# Tuning a nanobody against a Campylobacter beta-lactamase

An asparagine set among acidic side chains is the most distinctive residue of this largely helical site on a Campylobacter beta-lactamase. The binder is a nanobody that reaches the site with all three CDR loops. Every structure here is predicted, and every verdict on binding is computed from the modelled interface, not measured.

Target sequence: MKKIVFLALILSLASGFDIDDYDRGNEALNAGDYATAYEIFYDGCEQKDVLSCEALGDMFVNEEINEQMDSDLKKHSNIELGVSYFMKSCDLGYQNACDDVMSLKDDLNITLPSGVYENAKARYDELFEEFKEQEANKTVEEEESKAKK

Starting nanobody: QVQLVESGGGSVQAGGSLRLSCAASGQKFRPKNMGWFRQAPGKEREGVAALLGSPGTAYYADSVKGRFTVSLDNAKNTVYLQMNSLKPEDTALYYCAASTRGYTLSFFLKNPDYWGQGTQVTVSA

Modelled complex:
Amino acid sequence: MKKIVFLALILSLASGFDIDDYDRGNEALNAGDYATAYEIFYDGCEQKDVLSCEALGDMFVNEEINEQMDSDLKKHSNIELGVSYFMKSCDLGYQNACDDVMSLKDDLNITLPSGVYENAKARYDELFEEFKEQEANKTVEEEESKAKK
Amino acid sequence: QVQLVESGGGSVQAGGSLRLSCAASGQKFRPKNMGWFRQAPGKEREGVAALLGSPGTAYYADSVKGRFTVSLDNAKNTVYLQMNSLKPEDTALYYCAASTRGYTLSFFLKNPDYWGQGTQVTVSA
Repeated sequence: MKKIVFLALILSLASGFDIDDYDRGNEALNAGDYATAYEIFYDGCEQKDVLSCEALGDMFVNEEINEQMDSDLKKHSNIELGVSYFMKSCDLGYQNACDDVMSLKDDLNITLPSGVYENAKARYDELFEEFKEQEANKTVEEEESKAKK
Repeated sequence: QVQLVESGGGSVQAGGSLRLSCAASGQKFRPKNMGWFRQAPGKEREGVAALLGSPGTAYYADSVKGRFTVSLDNAKNTVYLQMNSLKPEDTALYYCAASTRGYTLSFFLKNPDYWGQGTQVTVSA
């Protein structure tokens, strides 16, 4: 038992992007080291970390990234890239990122590309329904567990 | 810049209730994390309750679980702390805190970006 737990911990520490990496990205942001924060969040987003994709979208919207960090800014605006990364996070299942897209229009009155608001809202609603189903199933499992005792 | 204004503090007898409010204002963006901290005389400030991300995960310190409820009114950018079954040890200066970035719980509790000035809660025996 202890040997298996130790091996699993070692494999976890050696594998891909995790929450400690994400926290280091936010530490870099707080220090004003946008280059380091960008590299961390870009790597996390490439590994499908939904928090990192959202953070990268935030950095674009806040104009914390320049053309030397990401050459896509030569062809696209900060808002276009920010929305693209928010939608990536949203599509991967992070409701906050779906809300981020909608709030650009709702709170900041920013014009979004055609269909983007509706896509973000549809995904948000889908994720909310999945959350409700998971909570309902959790309740059934808890009631069945109590009945067995 | 985000400005946070607390209200609803006051004096109450043990067993009573209070509802704190914290309105966020300033630039045209909403905070991603909001929460409550408290500091009793001679003690370090501690996290009490927080709302993090979507679908709105709530955190509570062990000392307040079951007695305090944190909630958010998005339309007003206002977070509330409903405090029930108050005890003398809940006496403290209560601060609202927020971040405009998506922080994890551990990171938010150590590094909130914005603070209110605090509202006093006094619970008499």

That asparagine is target Asn96. Numbering runs sequentially along each chain, without an antibody scheme. All replacements are in the binder, and each round starts from the incumbent, the best design so far.

## The edge of CDR2 and the CDR3 threonine

Round 1 makes A58T in CDR2, where the alanine has no lasting contact with the target. Predicted binding is essentially unchanged, so the starting design remains the incumbent. The threonine does not engage the target either, which probably explains the tie.

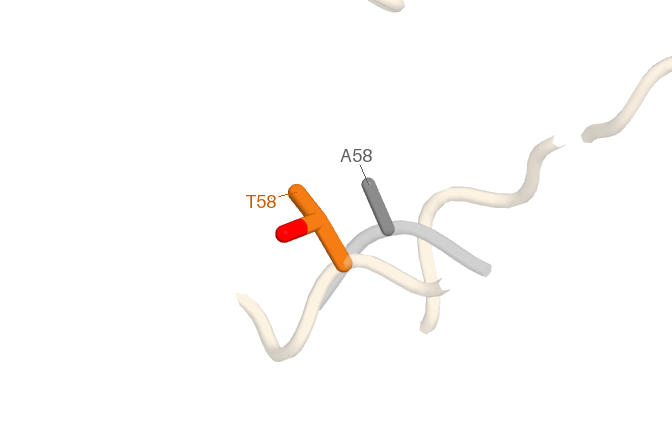
A58T, with no target residue near enough to draw; close-ups show the old side chain in gray, the new one in orange and target residues in blue. Here and below, any dashes link polar atoms that lie close in one sampled model; the text counts only contacts that most of the models share.

Round 2 tries T104V in CDR3. The threonine rests against target Ile19 and Tyr22 and hydrogen-bonds to Asp23. The variant badly underperforms in silico and is dropped. It cannot be placed reliably on the target. Valine has nearly the shape of threonine but lacks its hydroxyl, so the lost bond to Asp23 is the likely cause.

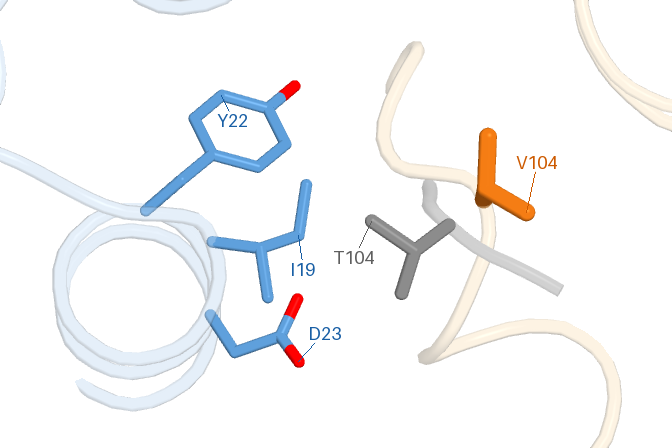
T104V laid onto the incumbent's pose, beside target Ile19, Tyr22 and Asp23.

## CDR1 and CDR2 around target Asn96

Round 3 combines K32I, S54Y and P55I. Binder Lys32 forms salt bridges with target Glu54, Asp58 and Asp100, binder Ser54 has a backbone hydrogen bond with target Asn96, and binder Pro55 lies against target Phe131. The set is predicted to impair binding severely, and no dependable binding mode emerges. Removing a positive charge from an acidic cluster is a plausible cause, but the replacements cannot be judged separately.

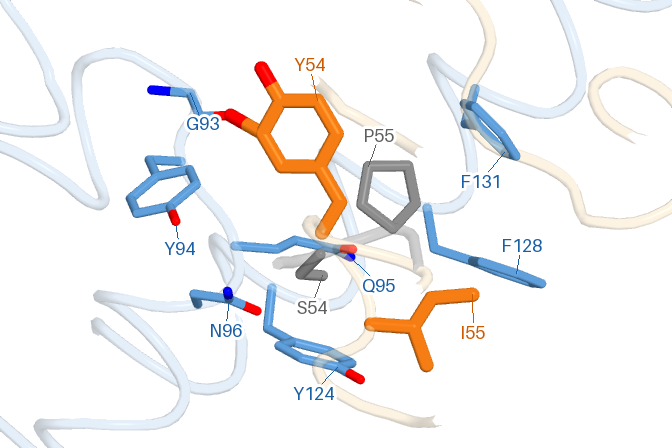
S54Y and P55I, with target residues including Asn96, Tyr124, Phe128 and Phe131.

Round 4 pairs S54I with N111Y. The serine has its backbone bond to target Asn96, while the CDR3 asparagine only grazes target Asn30. The variant ties with the incumbent in silico and is not kept. Binder Ile54 now leans on target Tyr124, and binder Tyr111 finds no stable partner. A nonpolar contact may be making up for the lost polar one.

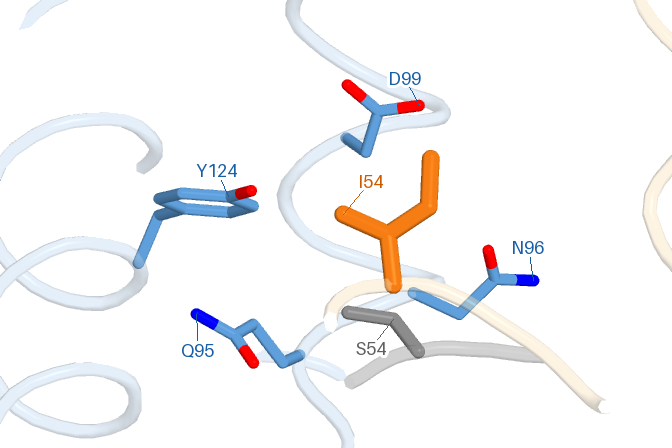
S54I beside target Gln95, Asn96, Asp99 and Tyr124.

## CDR3 along the helix bearing target Asn26

Round 5 makes Y103F. This tyrosine lies on target Asn26 and hydrogen-bonds to Asn30. The replacement is predicted to impair binding sharply, leaving no trustworthy model of the complex. Only the hydroxyl is removed, which suggests that its polar interaction helps to seat CDR3 in this design.

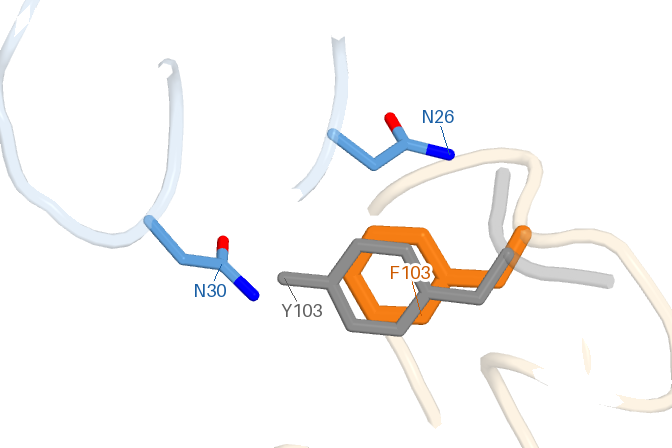
Y103F beside target Asn26 and Asn30.

Round 6 brings together R30K, T104K and F107Y. The CDR1 arginine pairs with target Asp99 and Asp107, the threonine meets target Ile19, Tyr22 and Asp23, and the phenylalanine covers target Asp23, Asn26 and Glu27. The variant underperforms in silico by a wide margin. Its placement is too uncertain to read contacts from. Round 2 makes the loss of binder Thr104 a suspect, though the other replacements may contribute.

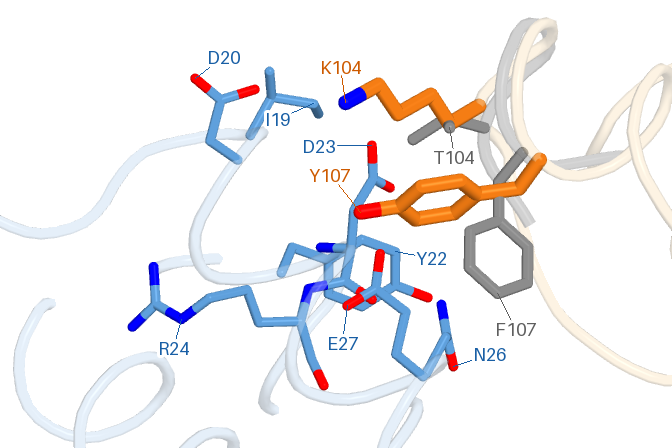
T104K and F107Y laid onto the incumbent's pose, near target Ile19, Tyr22, Asp23, Asn26 and Glu27.

## CDR2 and the helix bearing target Phe131

Round 7 tries P55F, where the proline touches target Phe131. The variant outperforms the starting design in silico and becomes the incumbent. The new ring nestles among target Gln95, Tyr124, Leu127, Phe128 and Phe131. Elsewhere, binder Ser54 gains a hydrogen bond to target Asn96, and binder Arg101 a salt bridge to target Asp58. A large aromatic side chain probably buries this mostly hydrophobic patch better than proline can.

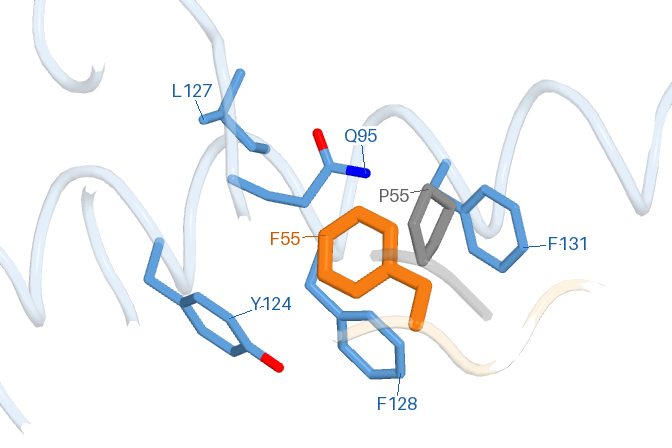
P55F among target Gln95, Tyr124, Leu127, Phe128 and Phe131.

Round 8 combines R30K, F55S and F107Y. Binder Arg30 pairs with target Asp99 and Asp107 and hydrogen-bonds to Ser103. Binder Phe55 occupies the hydrophobic patch, and binder Phe107 covers target Asp23, Asn26 and Glu27. Together the replacements are predicted to impair binding, so the incumbent stays.

The lysine holds only target Asp107, and the serine gives up the patch for a backbone bond to target Asn96. The tyrosine keeps the old ring contacts and adds a hydrogen bond to target Asn30, while binder Arg101 loses target Asp58. Uncovering the patch is a likely cost, though it is not tested alone.

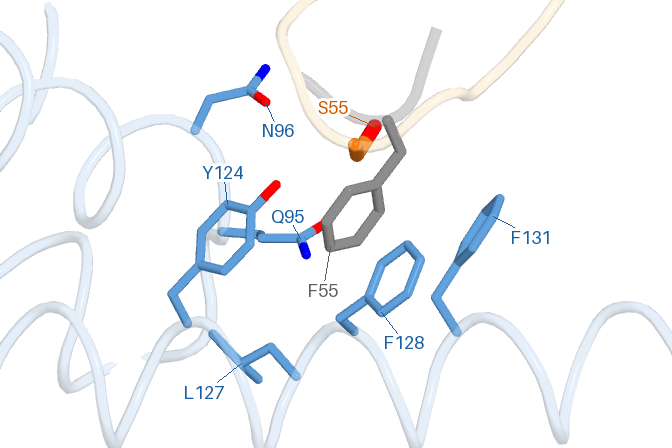
F55S with target Gln95, Asn96, Tyr124, Leu127, Phe128 and Phe131.

## Between target Tyr22 and Asn96

Round 9 pairs A58T with G102N. The alanine has no regular partner, and the CDR3 glycine makes a backbone hydrogen bond with target Tyr22. The pair is predicted to improve binding, and both replacements join the incumbent.

Binder Asn102 keeps the backbone bond, hydrogen-bonds to target Glu54 and Asn96, and rests against the latter, although binder Lys32 loses its bridge to Glu54. Binder Thr58 still makes no lasting contact and is neutral alone in round 1, so the new amide, able to donate and accept hydrogen bonds, is the likelier source of the gain.

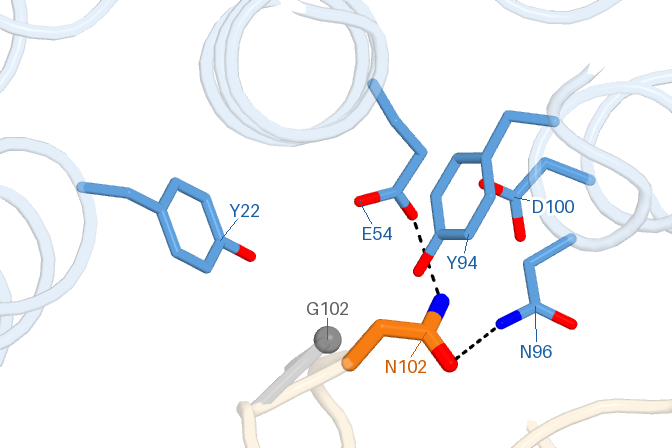
G102N with target Tyr22, Glu54, Tyr94, Asn96 and Asp100.

Round 10 makes G53H at a CDR2 glycine that only brushes target Asn96. In silico, the variant underperforms heavily. The histidine merely skims target Tyr94, Asn96 and Asp99, while neighbouring binder Ser54 loses its backbone bond to Asn96 and its contact with target Asp99 and Tyr124. Gains elsewhere, including a restored bridge from binder Lys32 to target Glu54, do not compensate. The loop probably needs glycine's small size or backbone freedom here.

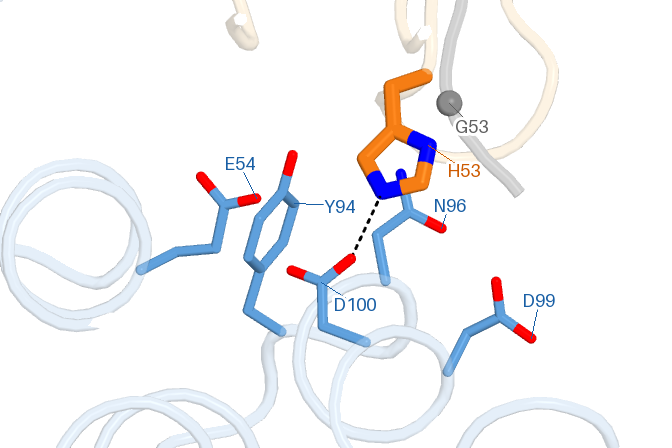
G53H near target Glu54, Tyr94, Asn96, Asp99 and Asp100.

## CDR1, CDR2 and the acidic surface

Round 11 tries R30E at the arginine that bridges to target Asp99 and Asp107. The charge reversal is predicted to impair binding greatly, and the nanobody has no well-defined position on the target. A glutamate facing those aspartates would be expected to turn attraction into repulsion.

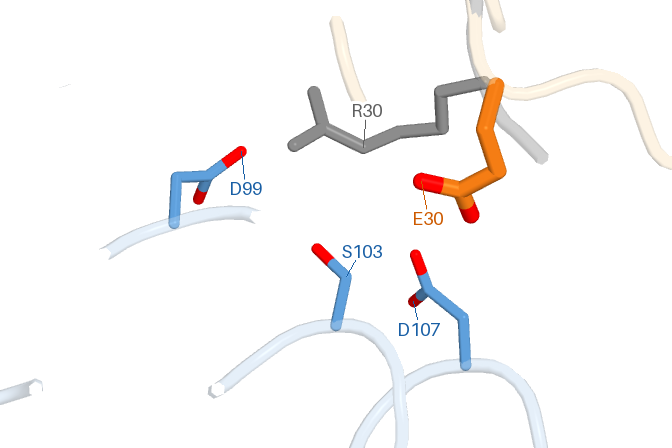
R30E laid onto the incumbent's pose, near target Asp99, Ser103 and Asp107.

Round 12 combines F29R, T57Y and L105I. The CDR1 phenylalanine sits against target Val61, Leu104 and Leu108, the CDR2 threonine just reaches target Phe131, and the CDR3 leucine has no consistent contact. This variant outperforms the incumbent in silico, and all three replacements are carried forward.

Binder Arg29 forms a salt bridge with target Asp58 while still touching Leu108, and binder Tyr57 settles against target Phe131. Binder Ile105 remains unengaged, and binder Asn102 gains closer contact with target Glu54. Both the added charge and the aromatic contact suit their surroundings, but their shares of the gain are unknown.

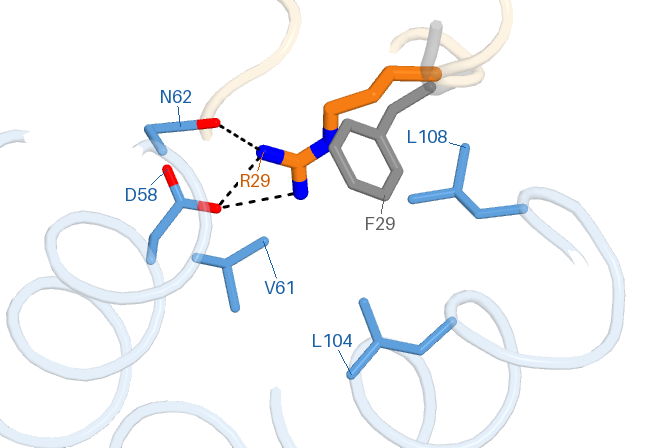
F29R with target Asp58, Val61, Asn62, Leu104 and Leu108.

Round 13 makes R29K, S54G and F107H. The arginine holds target Asp58 and Leu108. The serine bonds to target Asn96 and touches Asp99 and Tyr124, and the phenylalanine spans target Asp23, Asn26, Glu27 and Asn30. The combination strongly underperforms in silico.

The nanobody shifts on the target. The lysine finds no steady partner, the glycine hardly reaches target Gln95 and Asn96, and the histidine offers just a hydrogen bond to target Asn30. Binder Tyr57 and Arg101 also lose contacts, although binder Lys32 regains salt bridges. With all three loops affected, no single replacement can be blamed.

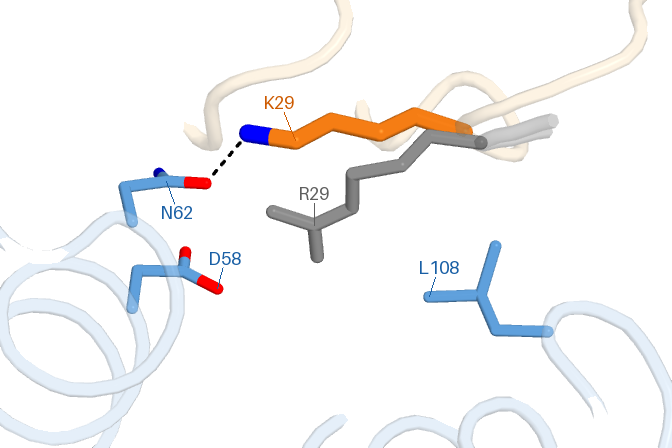
R29K near target Asp58, Asn62 and Leu108.

Round 14 tries S54D alone, at the serine that bonds to target Asn96 and touches Asp99 and Tyr124. It is predicted to impair binding substantially. The aspartate keeps the backbone bond and the packing, but loses the other hydrogen bond to Asn96 and puts a negative charge beside target Asp99. Since isoleucine is tolerated here in round 4, repulsion is a better explanation than a strict need for serine.

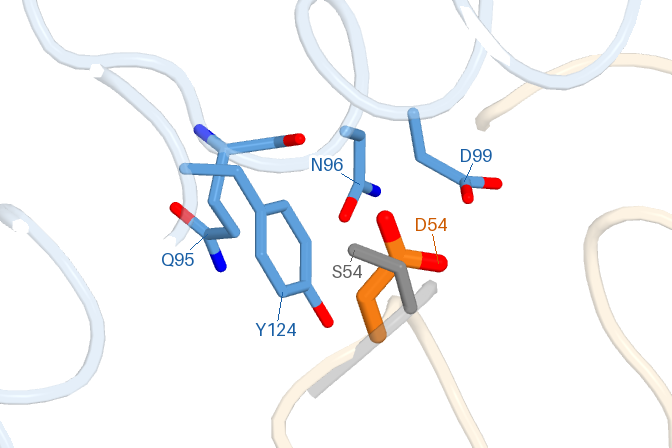
S54D beside target Gln95, Asn96, Asp99 and Tyr124.

Round 15 pairs K32E with F107H. The lysine bridges to target Asp100, and the phenylalanine lies along the target helix from Asp23 to Asn30. The pair underperforms drastically in silico and yields no credible bound arrangement. A glutamate among the target's acids is probably repelled, though losing the phenyl ring may also matter.

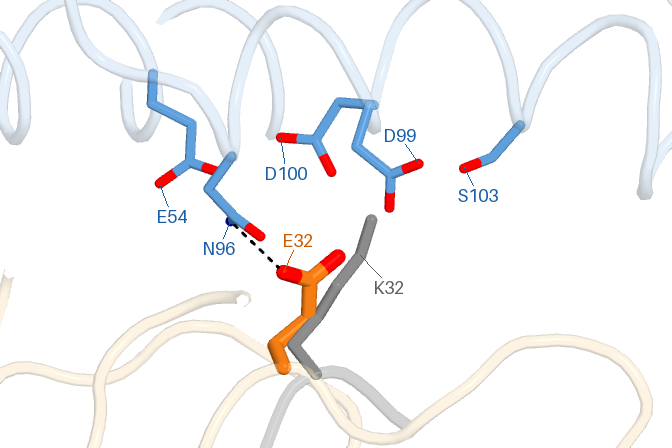
K32E near target Glu54, Asn96, Asp99, Asp100 and Ser103.

## CDR3 around target Tyr22

Round 16 combines F55P, N102F and F107R. Binder Phe55 fills the hydrophobic patch, binder Asn102 bonds to target Tyr22, Glu54 and Asn96, and binder Phe107 covers the helix around target Asn26. These replacements are predicted to impair binding severely. The modelled complex is too uncertain to show why. Undoing round 7 and putting a bulky ring in a polar spot are both plausible costs, as is the loss of Phe107.

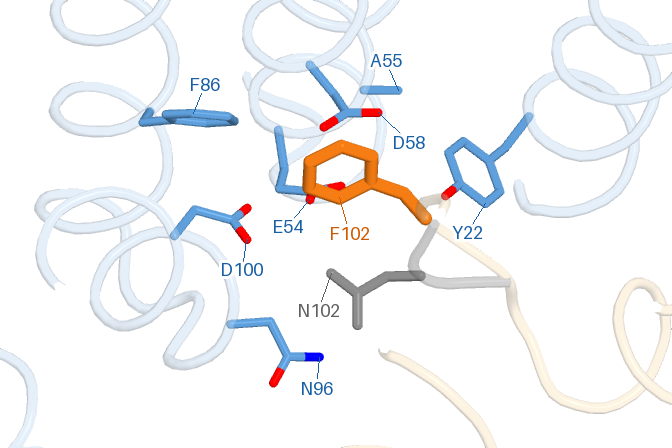
N102F laid onto the incumbent's pose, with target residues including Tyr22, Glu54, Asp58 and Asn96.

Round 17 makes T104Y at the threonine that touches target Ile19 and Tyr22 and bonds to Asp23. The variant underperforms in silico and is set aside. The tyrosine retains only target Ile19. Binder Asn102 and Phe107 lose packing against target Glu54 and Asp23 respectively, while binder Lys32 gains a bridge to target Asp99. As with valine, the missing bond to Asp23 is a likely cause: a hydroxyl on a long ring apparently cannot stand in for threonine's.

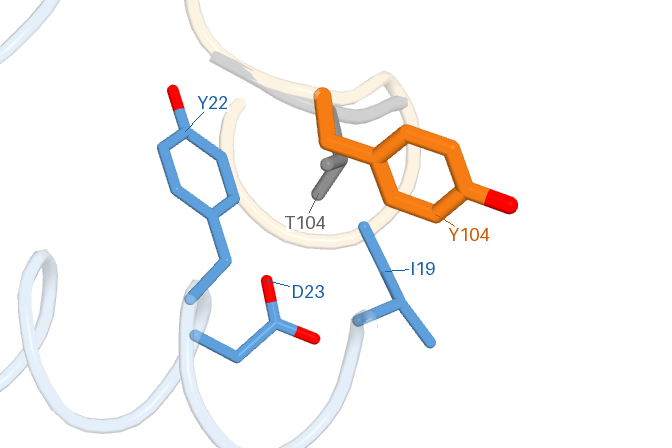
T104Y beside target Ile19, Tyr22 and Asp23.

## The interface as a whole

The best design is the incumbent from round 12, which carries F29R, P55F, T57Y, A58T, G102N and L105I. It far outperforms the starting nanobody in silico, and its interface is predicted with confidence.

Final nanobody: QVQLVESGGGSVQAGGSLRLSCAASGQKRRPKNMGWFRQAPGKEREGVAALLGSFGYTYYADSVKGRFTVSLDNAKNTVYLQMNSLKPEDTALYYCAASTRNYTISFFLKNPDYWGQGTQVTVSA

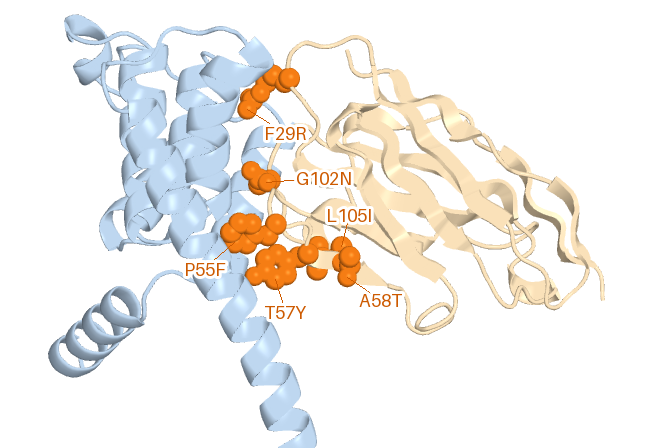
The final complex, with the target in pale blue, the binder in pale orange and side chains that differ from the start as orange spheres.

The predictions favor positive charge across the target's acidic surface. Binder Arg29 pairs with target Asp58, binder Arg30 with target Asp107, binder Lys32 with target Asp100, and binder Arg101 with target Asp58 and Glu64. On the hydrophobic patch around target Phe131 they favor aromatic rings. The evidence is clearest for binder Phe55, since Tyr57 arrives only alongside other replacements.

In CDR3, they favor well-placed polar groups: an amide at binder position 102 for target Glu54 and Asn96, and a compact hydroxyl-bearing side chain at 104 for target Asp23. Tyrosine is preferred to phenylalanine at binder position 103, although its bond to target Asn30 is absent from the final model. Binder Phe107 is worth keeping for its broad contact with that helix, but it is never replaced alone.

The changes to avoid, by these predictions, are acidic side chains at binder positions 30, 54 and probably 32, added bulk at Gly53 or Thr104, and removal of the hydroxyl from Tyr103 or Thr104.